Replacements in a nanobody designed against an AlpA-family regulator

The target was an AlpA-family transcriptional regulator from Rhodanobacteraceae, or possibly one domain of it.

Target sequence: MQSAPARQPLQWLRLPDLITRRRRSRSATYRDIEDGLFPPPVRLGANSSVWPEFEVDAIDRARLAGASDDDIRALVAQQVQNRKAAA

Starting nanobody, numbered sequentially along the chain: QVQLQESGGGLVQAGGSLRLSCTASGRSIRYDDIGWFRQAPGKEREFVATVSWFFGDTDYADSVKGRFTISRDNAKNTVYLQMNSLKPEDTAVYYCAADPGDSDSPIPEYDYWGQGTQVTVSS

Computed backbone of the complex, before any changes:
């Protein structure tokens, strides 16, 4: 189940935060997004791209649990769909 | 291995415009962040503008904001710098540089540089 923390504000991550936290390079992150293995950013405005921390956490937890690439693609697709429902 | 070649420099009167091009060969710069830098005689090289690959996010030095526009054409493996309302202070050799983004450092690392193109703005 994918959810945001019910009683806490959203925490946003920027690309430098992701590189540091995930230990994956910028180019690897872009490839992951194109391959469906990482969610695209949310645009908060011109030149402002961020990721919800709970989505990143969910992917990390799935990987820790041994999720395959296909499992991750399904998770990412659900994350993107959930963003549309929240609108 | 990427080779970068700048073009479009020249002499222009103050208030004029130039468009610089930076064309890459040897590999695609699809995932690279591309920057323009400039160096005037006797001064340190300074940042001018960058464009990121994925979303086209841009950033500019304060001294050029509103006058310069960076853009990219991945099909041509080329990045442009449109320079409007040019001032004598913009006179410099302009370099493009590529950050392939293949390390886990969050800090830009421009490892590849072109040879530069001269821009001269007369008053």
């Amino acid at each position: 189940m994918q959810s945001a923390p019910a009683r806490q504000p959203l925490q946003w991550l920027r690309l430098p935060d992701l590189i540091t936290r995930r230990r994956r390079s910028r180019s690897a992150t872009y490839r992951d997004i194109e391959d469906g293995l990482f969610p695209p950013p949310v645009r908060l405005g011109a030149n402002s791209s961020v990721w919800p921390e709970f989505e990143v956490d969910a992917i990390d937890r799935a990987r820790l649990a041994g999720a395959s690439d296909d499992d991750i693609r399904a998770l990412v697709a659900q994350q993107v769909q959930n963003r549309k429902a929240a609108a | 291995q990427v080779q970068l070649q700048e073009s479009g420099g020249g002499l222009v009167q103050a208030g004029g415009s130039l468009r610089l091009s930076c064309t890459a060969s040897g590999r695609s710069i699809r995932y690279d962040d591309i920057g323009w830098f400039r160096q005037a005689p006797g001064k340190e090289r300074e940042f001018v503008a960058t464009v990121s690959w994925f979303f086209g996010d841009t950033d500019y030095a304060d001294s050029v904001k509103g006058r310069f526009t960076i853009s990219r054409d991945n099909a041509k493996n080329t990045v442009y710098l449109q320079m409007n309302s040019l001032k004598p202070e913009d006179t410099a050799v302009y370099y493009c540089a590529a950050d392939p983004g293949d390390s886990d450092s969050p800090i830009p690392e421009y490892d590849y540089w072109g040879q530069g193109t001269q821009v001269t703005v007369s008053s």

All structures and binding effects described here came from computation, not from experiment.

Variant 1. Replacing D with G at position 102, in the binder's CDR3, weakened the modelled interaction. Neither this variant nor the starting design could be placed reliably on the target, so contacts offered no explanation. The starting design was kept.

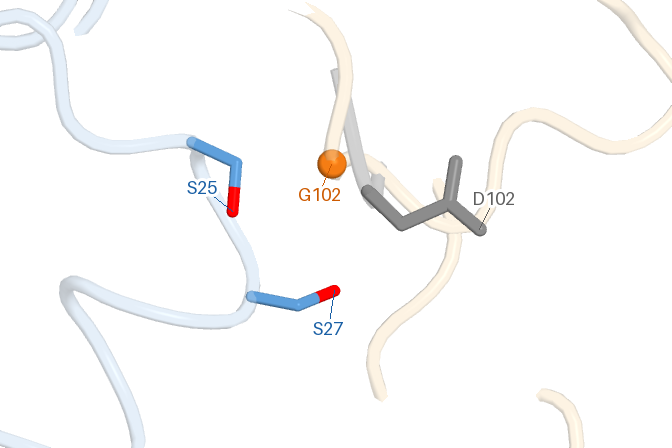
D to G at binder position 102 near target S25 and S27, with the old side chain in gray, the new one in orange and target residues in blue. Here and below, any dashes link polar atoms that lie close in one sampled model; the text goes by what most predictions agree on, which may be fewer bonds.

Variant 2. F to E at position 55, in CDR2, also gave a weaker modelled interaction and was dropped. An aromatic ring gave way to a negative charge, but the binding geometry was uncertain before and after, and no particular contact could be blamed.

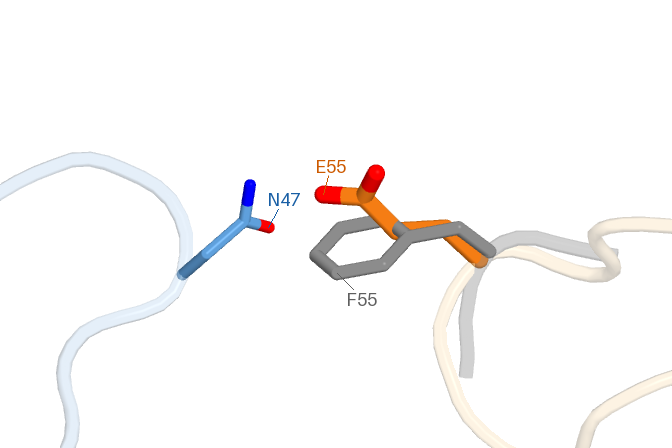
F to E at binder position 55 near target N47, with the old binder laid onto the new pose.

Variant 3. With D to Q at position 33, in CDR1, the modelled interaction became much stronger, and this variant became the best design so far. The binder now had a defined pose, yet Q33 only grazed target R26, too little to explain the gain. Removing the charge may have helped indirectly, by letting the neighbouring loops settle against the target.

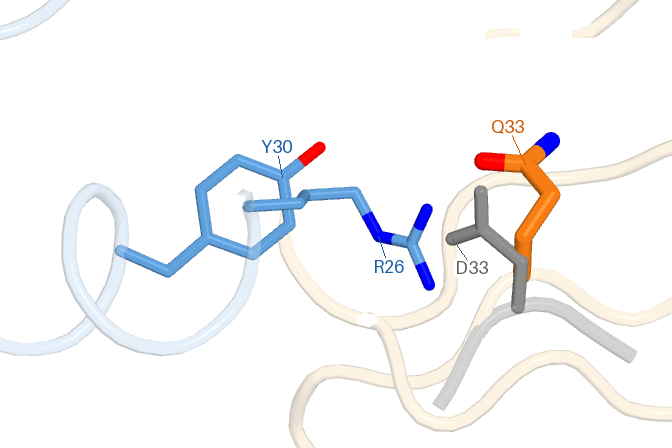
D to Q at binder position 33, with target R26 and Y30.

Variant 4. G to P at position 101, in CDR3, left the modelled interaction far weaker. The backbone of G101 had hydrogen-bonded to target S25 and S27, and directly to the main chain of R26 and S27. With proline, the pose became unreliable. Proline lacks an amide hydrogen and restricts backbone shape, which probably made this close approach impossible.

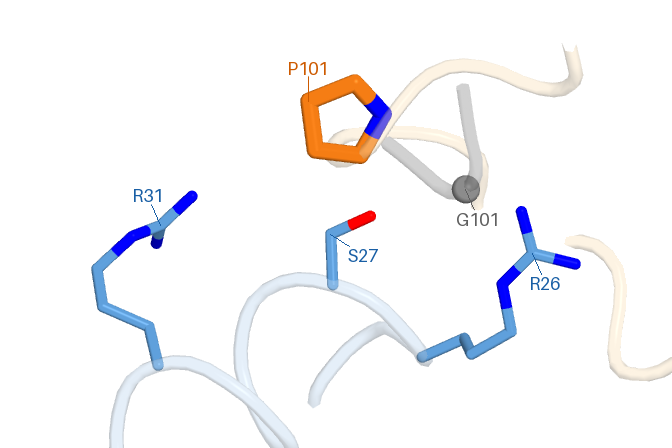
G to P at binder position 101, with target R26, S27 and R31.

Variant 5. The modelled interaction weakened sharply with D to S at position 99, in CDR3. D99 had formed a salt bridge and a backbone hydrogen bond with target R26, whereas the variant had no dependable pose. Serine is short and neutral, so the lost charge pairing was a likely cause.

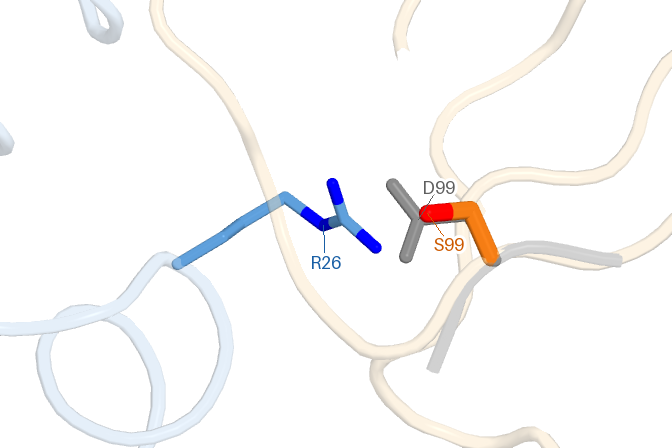
D to S at binder position 99 beside target R26, with the variant laid onto the earlier design's pose.

Variant 6. D to S at position 32, in CDR1, left the modelled interaction about the same and was not kept. Both side chains only brushed target R26. Binder G101 lost its main-chain hydrogen bond with that residue, at no evident cost. Unlike D99, this aspartate seemed to contribute little through its charge.

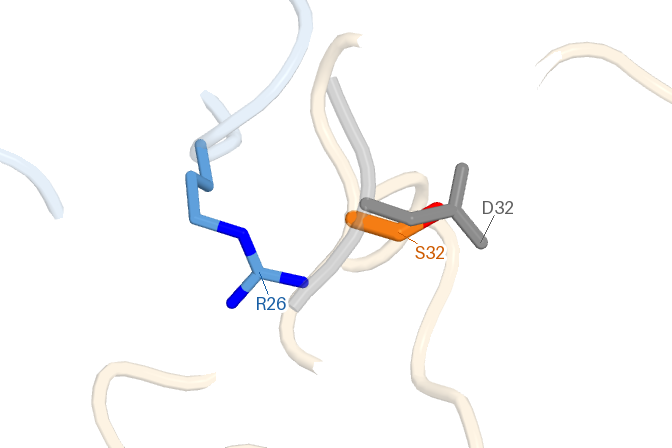
D to S at binder position 32, with target R26.

Variant 7. Replacing F with L at position 55 strengthened the modelled interaction greatly, giving a new best design so far. F55 had rested against target Y30, I33 and P41. L55 kept the contacts with Y30 and P41 and the backbone hydrogen bond to target R43, while the neighbouring binder residue F54 took over I33. The smaller, still hydrophobic leucine may have let the pair share this nonpolar patch more comfortably.

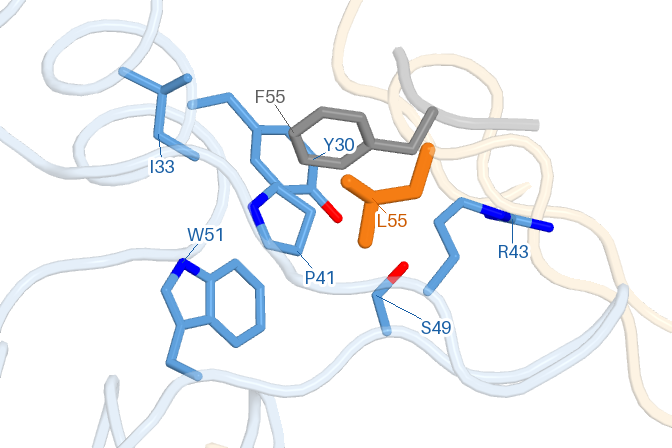
F to L at binder position 55, with target Y30, I33, P41, R43, S49 and W51.

Variant 8. D to I at position 99 produced a much weaker modelled interaction. The salt bridge and backbone hydrogen bond to target R26 disappeared, and I99 held no lasting contact with the target. Binder Y31 also lost its backbone hydrogen bond to R26. Together with the serine result, this suggested that a carboxylate here held the arginine in place for other partners.

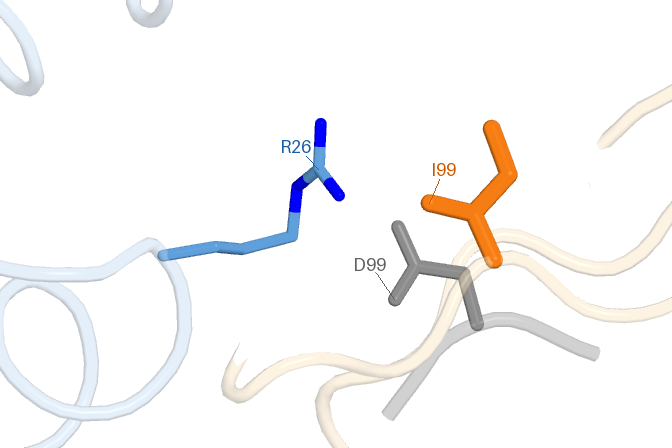
D to I at binder position 99, with target R26.

Variant 9. After Y to V at position 31, in CDR1, the modelled interaction was far weaker. Binder Y31 had lain along target S27, Y30, R31 and E34, hydrogen-bonding to E34 and, through its backbone, to R26. The valine variant could not be positioned with confidence, probably because a short side chain without a hydroxyl could neither cover this helix surface nor bond to E34.

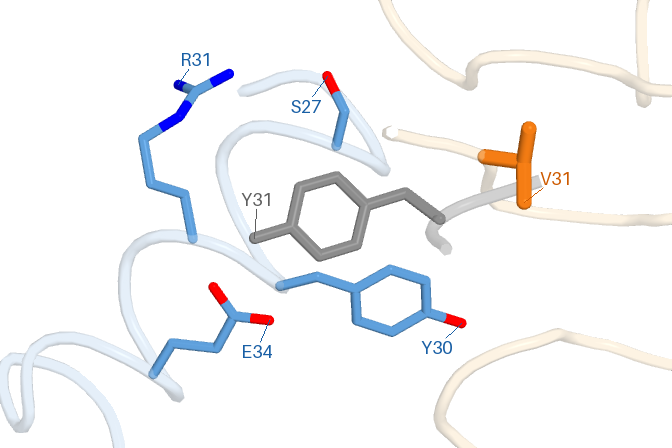
Y to V at binder position 31, with target S27, Y30, R31 and E34.

Variant 10. S to G at position 103, in CDR3, made no real difference to the modelled interaction. S103 had only skimmed target S25 and R26, and G103 skimmed S25 alone. Binder P106 gained contact with target I19 without apparent benefit, and serine was retained.

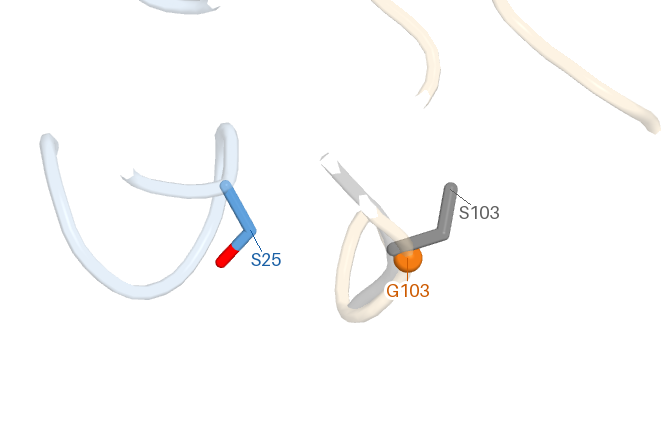
S to G at binder position 103, with target S25.

Variant 11. The modelled interaction held steady with S to D at position 105, also in CDR3. Either residue made only marginal contact with target I19, and the added charge found no partner. Binder P106 again came to rest against I19, but the replacement was not carried forward.

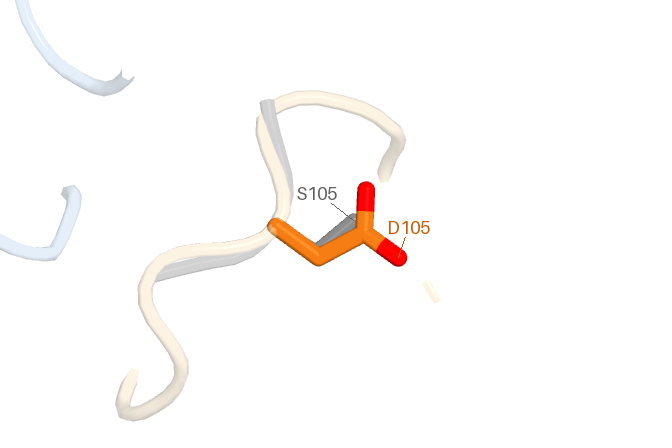
S to D at binder position 105, with no target residue close enough to be drawn.

Variant 12. S to D at position 52, in CDR2, made the modelled interaction stronger, and the variant became the best design so far. S52 had hydrogen-bonded to target Y30; D52 kept that bond and also pressed against the tyrosine. Elsewhere, binder D102 gained a hydrogen bond to target S27. A carboxylate is a good acceptor for a tyrosine hydroxyl, and the slightly larger side chain probably improved the fit.

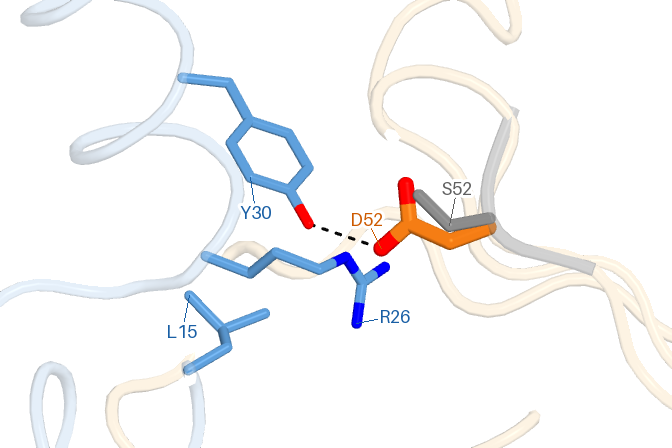
S to D at binder position 52, with target L15, R26 and Y30.

Variant 13. Replacing Y with I at position 31 greatly weakened the modelled interaction. The tyrosine's contacts with target R26, S27, Y30, R31 and E34 gave way to an uncertain pose. Isoleucine is larger than valine but likewise lacks the flat ring and hydroxyl, so a little more hydrophobic bulk appeared to be no substitute.

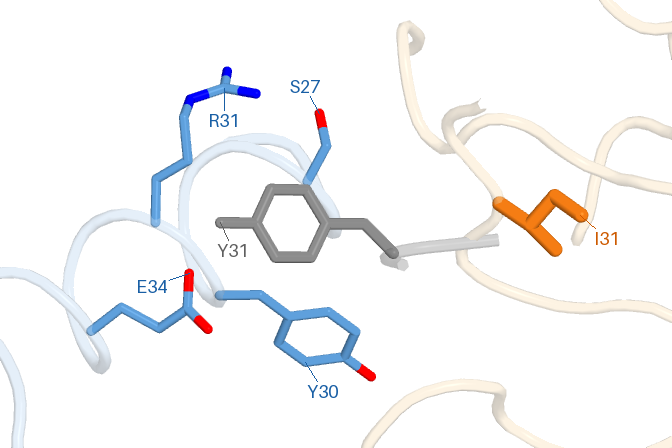
Y to I at binder position 31 near target S27, Y30, R31 and E34, with the variant laid onto the earlier design's pose.

Variant 14. Y to L at position 31 again gave a far weaker modelled interaction. L31 made no persistent target contact, and the interface rearranged. Binder D32 moved against target R26 and Y30, while binder R30 came close to the like-charged target R31. Binder D52 lost its packing with target Y30, and binder D99 and D102 lost hydrogen bonds to target R26 and S27, respectively. The tyrosine therefore seemed to set the position of the whole binder.

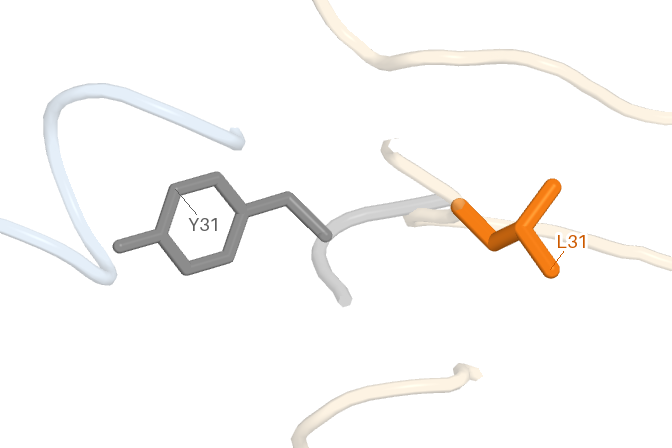
Y to L at binder position 31, with the old binder laid onto the new pose and no target residue close enough to be drawn.

Variant 15. With D to Y at position 32, the modelled interaction was essentially unchanged, and aspartate stayed. Tyrosine, like aspartate and serine before it, had only glancing contact with target R26. Such tolerance of size and charge suggested a side chain outside the core of the interface.

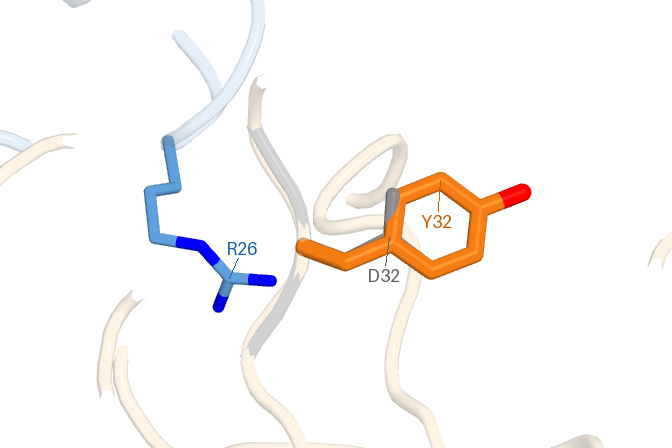
D to Y at binder position 32, with target R26.

Variant 16. D to M at position 104, in CDR3, neither strengthened nor weakened the modelled interaction appreciably. D104 had lightly touched target I19 and S25, whereas M104 lay against R23, R24 and S25. Added contact with this polar stretch may have offered little to a hydrophobic side chain, and the replacement was not kept.

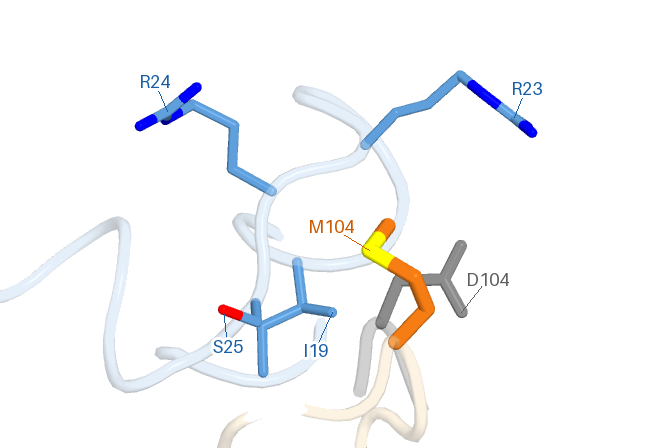
D to M at binder position 104, with target I19, R23, R24 and S25.

Variant 17. The modelled interaction got weaker with D to E at position 52. E52 preserved the hydrogen bond and packing with target Y30 and additionally reached R26, so lost contacts did not explain the result. With the charge unchanged, the extra methylene may have crowded the site or added costly flexibility. D52 was retained.

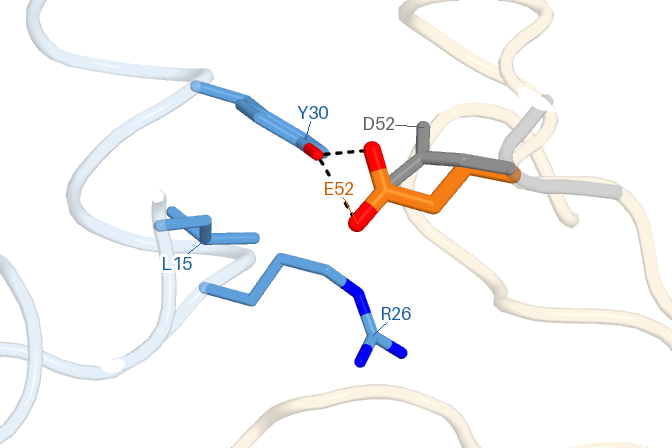
D to E at binder position 52, with target L15, R26 and Y30.

Variant 18. G to R at position 101 weakened the modelled interaction severely. The glycine's backbone hydrogen bonds with target S25, R26 and S27 were lost, and R101 merely grazed R26. Binder D102 gained a hydrogen bond to target S25 and a salt bridge with target R31, which did not compensate. Since arginine has the amide hydrogen that proline lacks, the two results together pointed to a need for glycine's small size or backbone freedom.

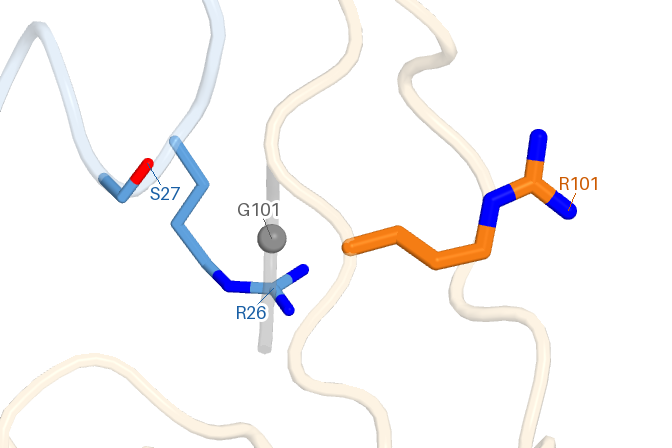
G to R at binder position 101, with target R26 and S27.

Variant 19. D to N at position 59, in CDR2, left the modelled interaction much as it was, and was not adopted. The faint contact of D59 with target N47 lapsed, while binder Q33 settled against target R26. The charge at this peripheral position appeared to matter little.

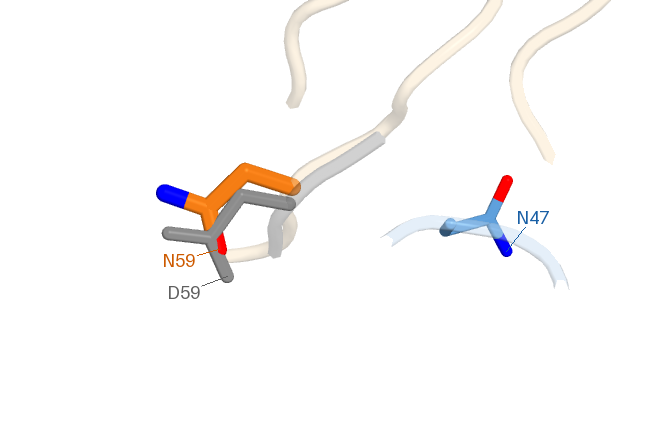
D to N at binder position 59, with target N47.

The best design overall was variant 12, which carried D to Q at position 33, F to L at position 55 and S to D at position 52. Its modelled interaction was far stronger than that of the starting design, and its interface was predicted with confidence.

Final sequence: QVQLQESGGGLVQAGGSLRLSCTASGRSIRYDQIGWFRQAPGKEREFVATVDWFLGDTDYADSVKGRFTISRDNAKNTVYLQMNSLKPEDTAVYYCAADPGDSDSPIPEYDYWGQGTQVTVSS

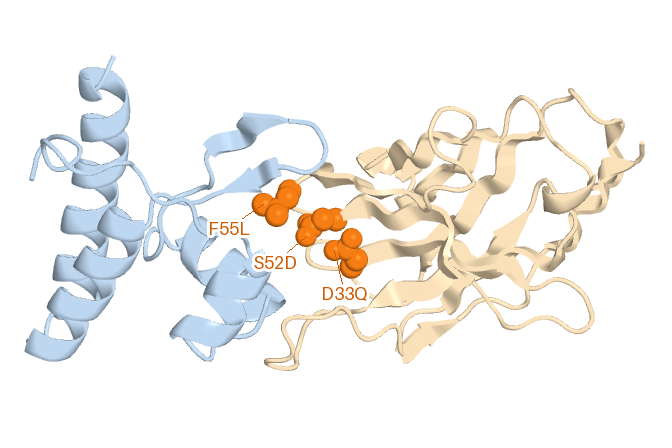
The final complex, with the target in pale blue, the binder in pale orange and the side chains that differ from the start as orange spheres.

The predictions favored a binder anchored on the target helix running from R26 to E34. This called for tyrosine at binder position 31 to cover the helix and bond to target E34, aspartate at 99 to pair with target R26, and glycine at 101 to bring the backbone against target S25 to S27. Aspartate at 52 suited target Y30 better than serine or glutamate did. Leucine at 55 was preferred to phenylalanine, meeting target Y30, P41 and W51 while binder F54 covered I33. Glutamine at 33 was strongly favored over aspartate, for reasons its contacts did not reveal.

Other support in the final model came from positions that were never varied. Binder R30 and D57 formed salt bridges with target E34 and R43, respectively, and D57 also met target N47 and S49. The backbones of binder G56 and T58 bonded to target R43 and A46, and binder P106 rested against target P16.

The predictions argued against aliphatic residues at binder position 31, neutral residues at 99, bulky or rigid residues at 101 and a longer acid at 52. Glutamate at 55 and glycine at 102 were also disfavored, though only in the starting design, whose pose was uncertain. Replacements at 32, 59 and 103 to 105 changed little, so the predictions favored preserving the central anchors over adding contacts at the rim.